# Minibinder variants against the RecR Toprim domain

The target is the Toprim domain of recombination protein RecR from Sphingopyxis alaskensis.

Target sequence: RSLCVVEEVSDLWALDKSRLFPGKYHVLGGRLSALEGVRPQDLSIDALVTRVAAGGIDEVVLAMNATLEGQTTAHYLAERLEGYPVRLTQLAHGLP

Starting binder sequence: SRERTKRKLERVERQIRELLAEKGEDPSEELRMVKDAYEKHMRTGEVASTTIPLGDMELIIIFN

Computed backbone of the complex, before any changes:
Amino acid sequence: RSLCVVEEVSDLWALDKSRLFPGKYHVLGGRLSALEGVRPQDLSIDALVTRVAAGGIDEVVLAMNATLEGQTTAHYLAERLEGYPVRLTQLAHGLP
Amino acid sequence: SRERTKRKLERVERQIRELLAEKGEDPSEELRMVKDAYEKHMRTGEVASTTIPLGDMELIIIFN
């Protein structure tokens, strides 16, 4: 029902325990970065969109790190998911 | 590339070991599942994923 999107495997344990839920966590494998040359095709973004398009997901929780790159990645994902019947929720973590 | 994918495998393996070691848990089964997906991707050239159960959560790892 909900699909939580994280940048890396290690982010799973960096999330506040009150915000971890049962369900599926999609690992992107990084974050978008013009400085480091990380482009959308370098991340598991197409697989995410394909999974959402297949249906059965009511909510996508964007759990990016609270950094410029994390927010850039979240905005890109929100644009790619525009038009699908899913609720988008943002959950920033990893920084005070 | 095959090098990029191998580096992704190594990074994911390290992160899983670190997470489970922090909890005092043996990562052997989780690492096997990731390795199997990696090998499937390398053998077929197609997108391969694995879903790793971690308590009440499921972690989806993808090789593309």

All structures and binding effects described here are computed predictions, and none has been measured.

## Round 1: L59F

Binder Leu59, in strand 2, rests against target Val9 and Val27. In the L59F variant, predicted recognition of the target is far poorer than in the starting design, which remains the incumbent, or best design so far. No reliable bound arrangement emerges. The larger ring may be hard to accommodate in this version of the binder.

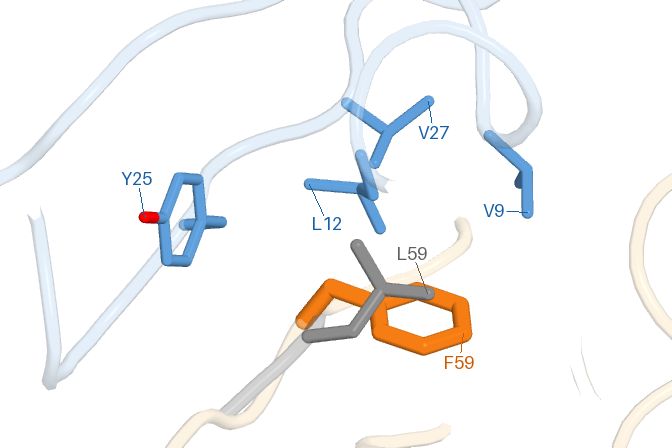
L59F beside target Val9, Leu12, Tyr25 and Val27, with the old side chain gray, the new one orange and target residues blue. Here and below, any dashes link polar atoms that lie close in one sampled model; some don't hold up in repeat predictions, and the text doesn't count them.

## Round 2: K23N, D56N and M57I

Binder Lys23, in helix 1, touches target Trp13 and lies near the like-charged target Lys17. The binder's loop residue Asp56 meets target Pro22 and shares a backbone hydrogen bond with Gly23, while binder Met57, in strand 2, leans on target Tyr25.

With K23N, D56N and M57I on the binder, predicted binding is sharply down against the incumbent. The variant cannot be placed with confidence. Shorter side chains at 23 and 57 might reach the target's aromatic rings less well, but no single edit can be blamed.

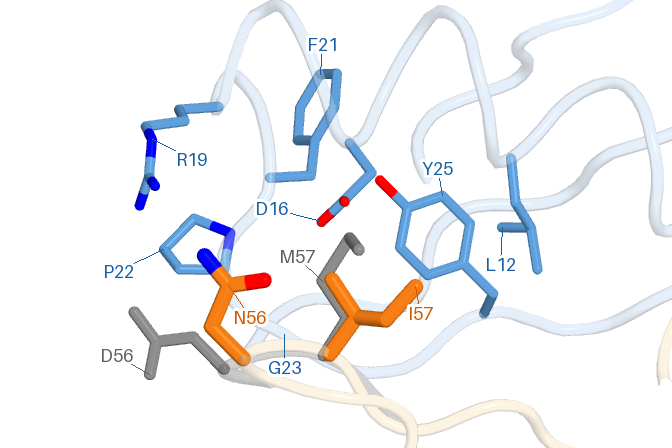
M57I and D56N near target Asp16, Pro22, Gly23 and Tyr25.

## Round 3: Q15A, M57R and E58K

Binder Gln15, in helix 1, lies against target Val9 and Ser10 and hydrogen-bonds to the Val9 backbone. Binder Met57 contacts target Tyr25, and binder Glu58 touches target Lys24 while pairing with the backbone of Gly23 and Tyr25.

Together, Q15A, M57R and E58K are predicted to weaken binding greatly relative to the incumbent. The modelled complex is too uncertain to interpret. Added positive charge near target Lys24 and removal of the glutamine amide are both plausible causes.

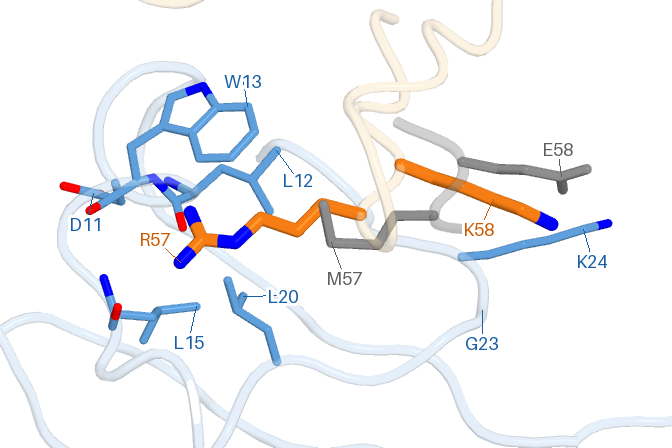
M57R and E58K laid onto the earlier design's pose, near target Leu12, Trp13, Gly23 and Lys24.

## Round 4: R11G

Binder Arg11, in helix 1, forms a salt bridge with target Glu8 and a hydrogen bond to the backbone of target Gly29. The computed verdict on R11G is a large loss against the incumbent, with no dependable placement on the target. Glycine removes the side chain and also tends to destabilize helices, so the loss need not reflect charge.

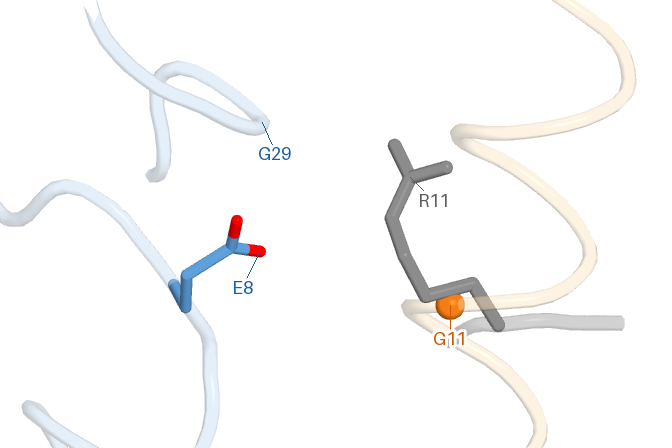
R11G beside target Glu8 and Gly29.

## Round 5: E58V

Binder Glu58 pairs with the backbone of target Gly23 and Tyr25 and lies alongside Lys24. In the E58V variant, modelled recognition is much poorer than in the incumbent. The binding geometry is unresolved. Valine generally suits strands and can make the same backbone bonds, so the cost may come from losing a long, acidic side chain beside the target's lysine.

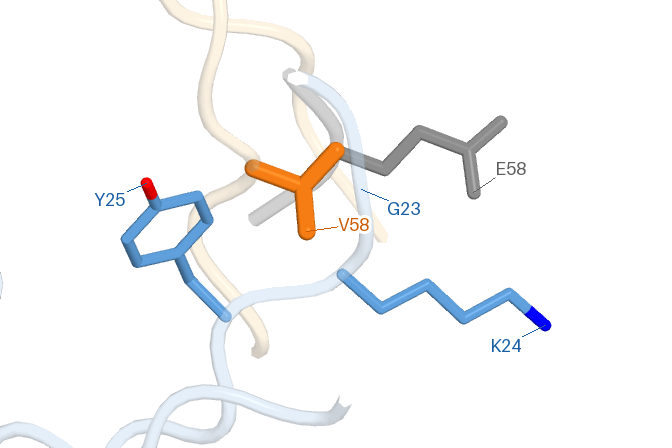
E58V laid onto the earlier design's pose, with target Gly23, Lys24 and Tyr25.

## Round 6: I60M

Binder Ile60, in strand 2, nestles against target Lys24, Tyr25 and Arg51, and its backbone pairs with Tyr25 and Val27. With I60M on the binder, expected binding falls far below the incumbent's. No trustworthy complex is predicted. Methionine is hydrophobic but flexible and unbranched, which suggests that shape matters here.

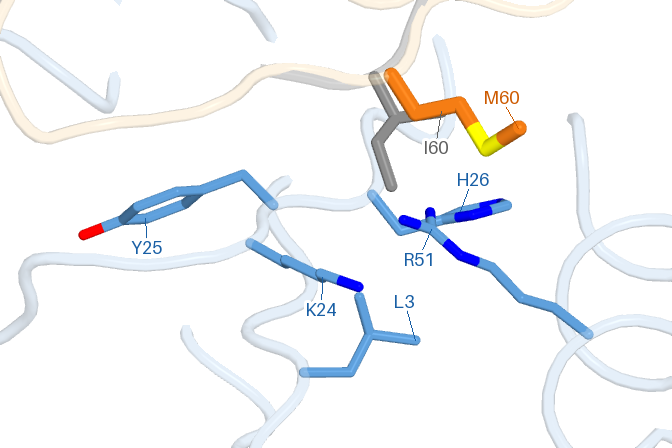
I60M among target Lys24, Tyr25, His26 and Arg51.

## Round 7: I62V

Further along strand 2, binder Ile62 sits against target Ser44 and Ala47. I62V is predicted to strengthen binding, and the variant becomes the incumbent. Valine keeps both contacts with one carbon fewer. It may fit this spot more comfortably, although the contacts alone do not explain the gain.

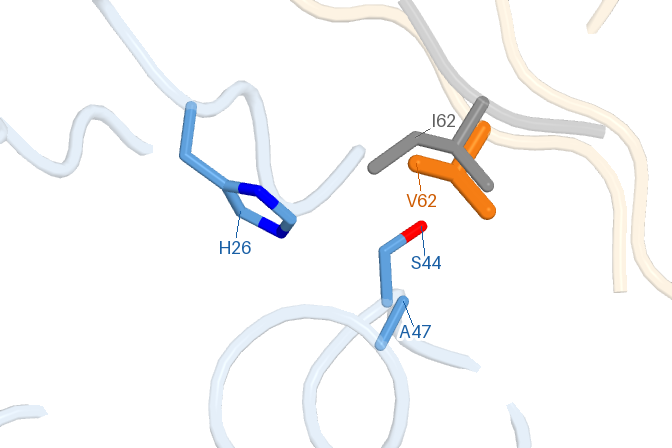
I62V beside target His26, Ser44 and Ala47.

## Round 8: I60S

In the new incumbent, binder Ile60 still touches target Lys24, Tyr25 and Arg51. The computed verdict on I60S is a large loss. Serine preserves the backbone bonds to target Tyr25 and Val27 but gives up all the packing at this position. Strand pairing apparently needs the support of a nonpolar side chain here.

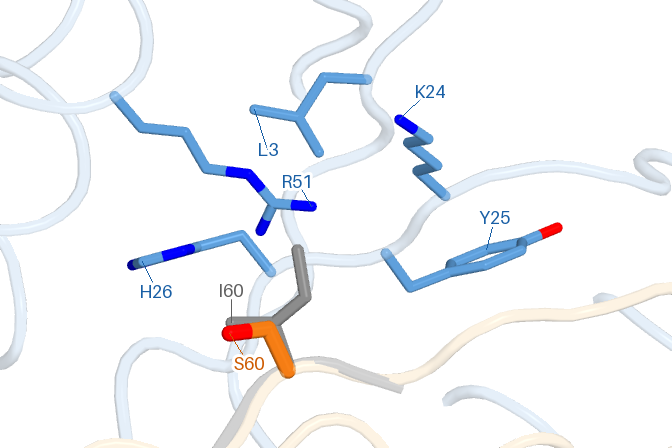
I60S among target Lys24, Tyr25, His26 and Arg51.

## Round 9: I60Y

This edit puts an aromatic ring where binder Ile60 meets target Lys24, Tyr25 and Arg51. In the I60Y variant, predicted recognition is poorer than in the incumbent.

Tyrosine keeps the backbone pairing and the contact with target Arg51, but trades packing against Lys24 and Tyr25 for His26. Binder Met57 gains target Leu12, binder Asp56 approaches the like-charged target Asp16, and binder Asn64 loses its hydrogen bond to the target Gln41 backbone. The ring seems to supply some of the packing that serine lacks, at the price of shifting the strand.

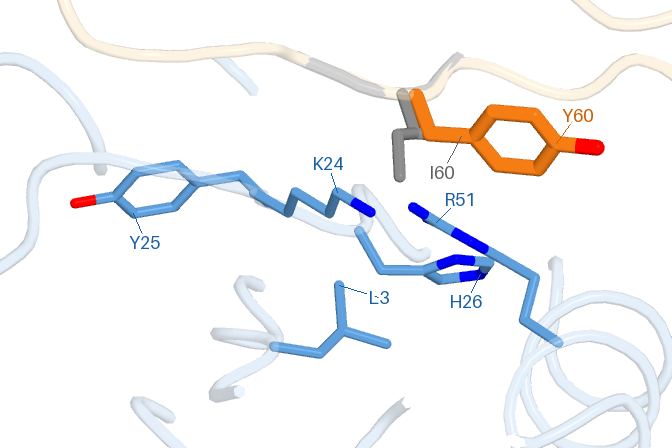
I60Y among target Lys24, Tyr25, His26 and Arg51.

## Round 10: S49E

Binder Ser49, in strand 1, has no consistent contact with the target. With S49E on the binder, predicted binding is up, and the edit joins I62V in the incumbent.

Glu49 forms a salt bridge with target Arg51, probably the source of the gain, since serine offers neither the reach nor the charge. Elsewhere, binder Met57 picks up target Leu12 and Leu20, while binder Leu59 loses target Val27.

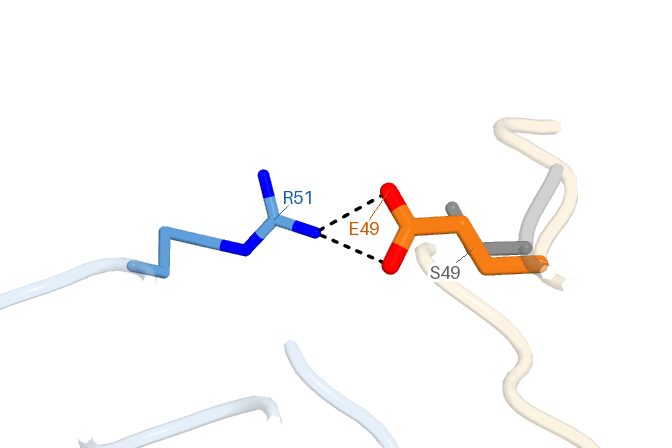
S49E beside target Arg51.

## Round 11: V62E

Binder Val62 rests on target Ser44 and Ala47. V62E is predicted to weaken binding relative to the incumbent. Glutamate still touches target Ser44 and adds a hydrogen bond to it, but loses Ala47, and binder Met57 parts from target Leu20. The new bond probably fails to repay the cost of putting a charge where a compact nonpolar group fits.

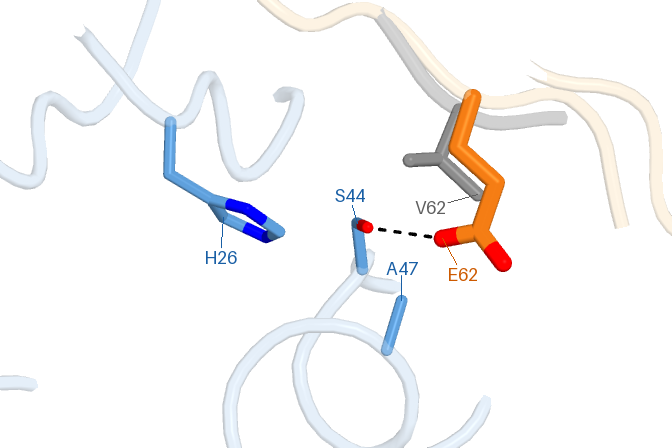
V62E beside target His26, Ser44 and Ala47.

## Round 12: E18V, E58M and N64W

Binder Glu18, in helix 1, touches target Trp13, and binder Glu58 pairs with the target strand beside Lys24. The binder's terminal Asn64 hydrogen-bonds to the backbone of target Gln41 and Leu43. The computed verdict on E18V, E58M and N64W is a large loss against the incumbent.

Val18 has no lasting target contact, while Met58 keeps the earlier contacts and also packs against target Gly23. Trp64 exchanges the hydrogen bonds for contact with target Asp42, Leu43 and Ser44, and binder Val62 loses Ser44. The added nonpolar surface may be a poor substitute for the lost interactions, but the edits' effects cannot be separated.

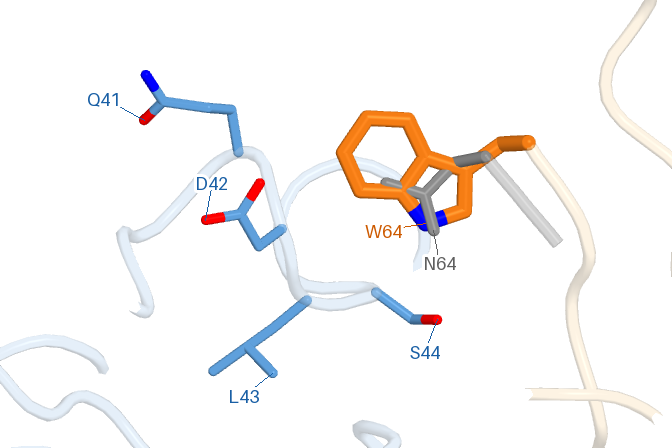
N64W beside target Gln41, Asp42, Leu43 and Ser44.

## Round 13: R11E, Q15A and I60V

Binder Arg11 engages target Glu8 and Gly29. Binder Gln15 now hydrogen-bonds to target Glu8 and the backbone of Val9 and Ser10, while binder Ile60 lies against target Lys24 and Arg51. In the variant with R11E, Q15A and I60V, predicted recognition is far poorer than in the incumbent.

Glu11 sits near the like-charged target Glu8, and Ala15 retains only a contact with target Val9. Val60 keeps its partners and adds target His26. Binder Val12 gains target Val9 and binder Glu58 forms a salt bridge with target Lys24, but binder Met57 loses target Leu12 and Leu20. The missing glutamine hydrogen bonds are a plausible cost, though Q15A is not isolated.

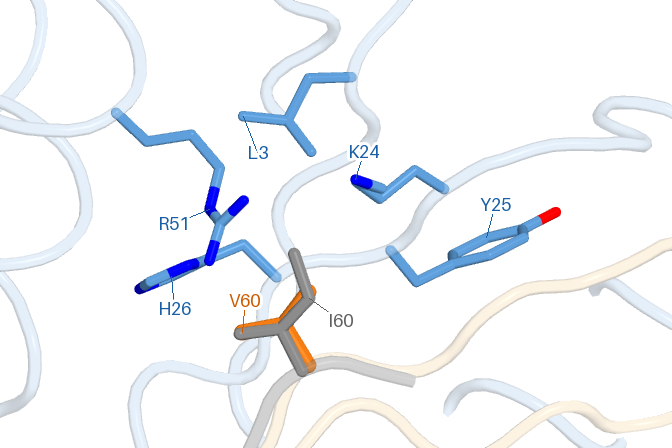
I60V among target Lys24, Tyr25, His26 and Arg51.

## Round 14: E22K

Binder Glu22, in helix 1, makes no persistent target contact. With E22K on the binder, predicted binding is about flat, so the incumbent stays. Lys22 reaches target Trp13 and binder Leu59 regains target Val27, while binder Arg4 loses target Asp42. These changes may be minor or may offset one another.

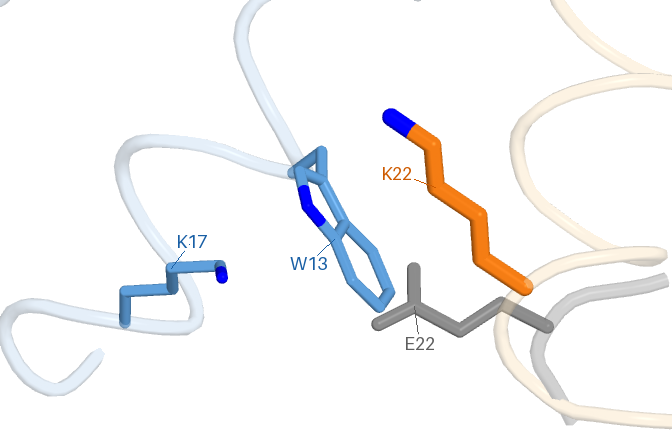
E22K beside target Trp13 and Lys17.

## Round 15: E22K, E30A and L59F

Neither binder Glu22 nor Glu30, in helix 2, steadily touches the target, and binder Leu59 now contacts target Leu12 and Tyr25. Together, E22K, E30A and L59F are predicted to strengthen binding, and all three pass into the incumbent.

Lys22 lies against target Trp13, Ala30 stays out of contact, and Phe59 spans target Val9, Leu12 and Val27. Binder Gln15 and Lys23 gain packing against target Glu8 and Trp13, respectively. Meanwhile, binder Asp56 nears target Asp16, binder Arg4 loses target Asp42, and binder Met57 loses target Leu12 and Leu20.

The ring may fill the hydrophobic patch well in this setting. Yet L59F alone is a large predicted loss in the starting design, and E22K alone is about neutral. The gain could come from E30A, from the combination or from the changed background.

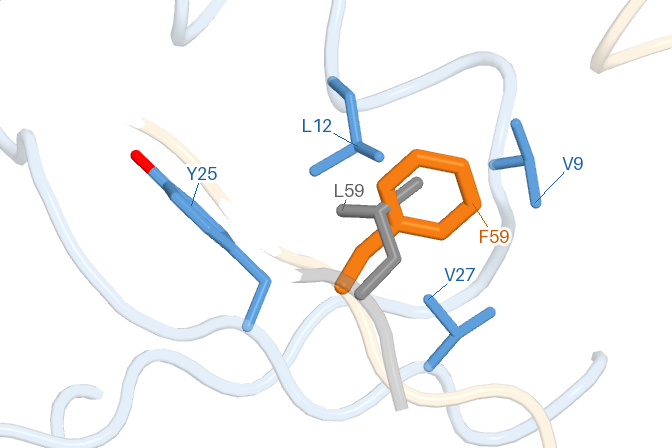
L59F beside target Val9, Leu12, Tyr25 and Val27.

## Round 16: R11E

Binder Arg11 still forms its salt bridge with target Glu8 and its hydrogen bond to the Gly29 backbone. The computed verdict on R11E is roughly neutral, and the incumbent keeps arginine.

Glu11 loses both interactions and lies near the negative charge of target Glu8, while binder Gln15 gains a hydrogen bond to the target Ser10 backbone. These contacts do not readily explain the tolerance. The rest of this interface may make the salt bridge dispensable, and glycine's cost in round 4 may reflect helix stability or the earlier background.

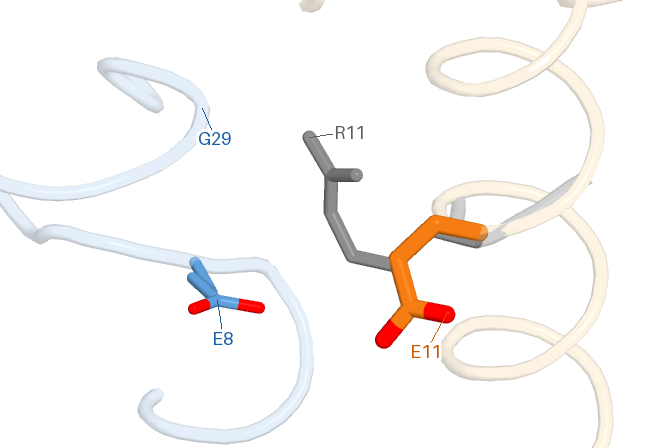
R11E beside target Glu8 and Gly29.

## The final design and what the target wants

The overall best is the round 15 design, which carries E22K, E30A, S49E, L59F and I62V. It is predicted to bind far better than the start, with a confidently modelled interface.

Final binder sequence: SRERTKRKLERVERQIRELLAKKGEDPSEALRMVKDAYEKHMRTGEVAETTIPLGDMEFIIVFN

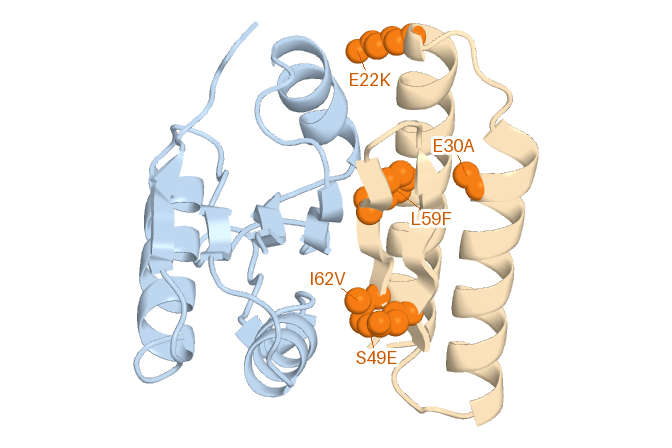
The final complex, with the target pale blue, the binder pale orange and side chains that differ from the start as orange spheres.

The predictions favor a binder whose positions 56, 58 and 60 pair with the backbone of target Gly23, Tyr25 and Val27. Along that stretch they favor keeping glutamate at 58 and isoleucine at 60, followed by a compact valine at 62. Position 59 offers a hydrophobic side chain to target Val9, Leu12 and Val27, with phenylalanine's fit depending on the rest of the binder.

Around the strand, the favored design has an acidic residue at 49 for target Arg51, hydrogen-bonding amides at 15 and 64, and Leu19, Lys22 and Lys23 against target Trp13. Of these, only Glu49 shows a predicted gain as a single edit.

The predictions disfavor glycine at binder position 11, valine at 58, methionine, serine or tyrosine at 60, and glutamate at 62. A modelled salt bridge needs checking case by case: adding one to target Arg51 accompanies a predicted gain, while removing the one to target Glu8 changes little in the final design.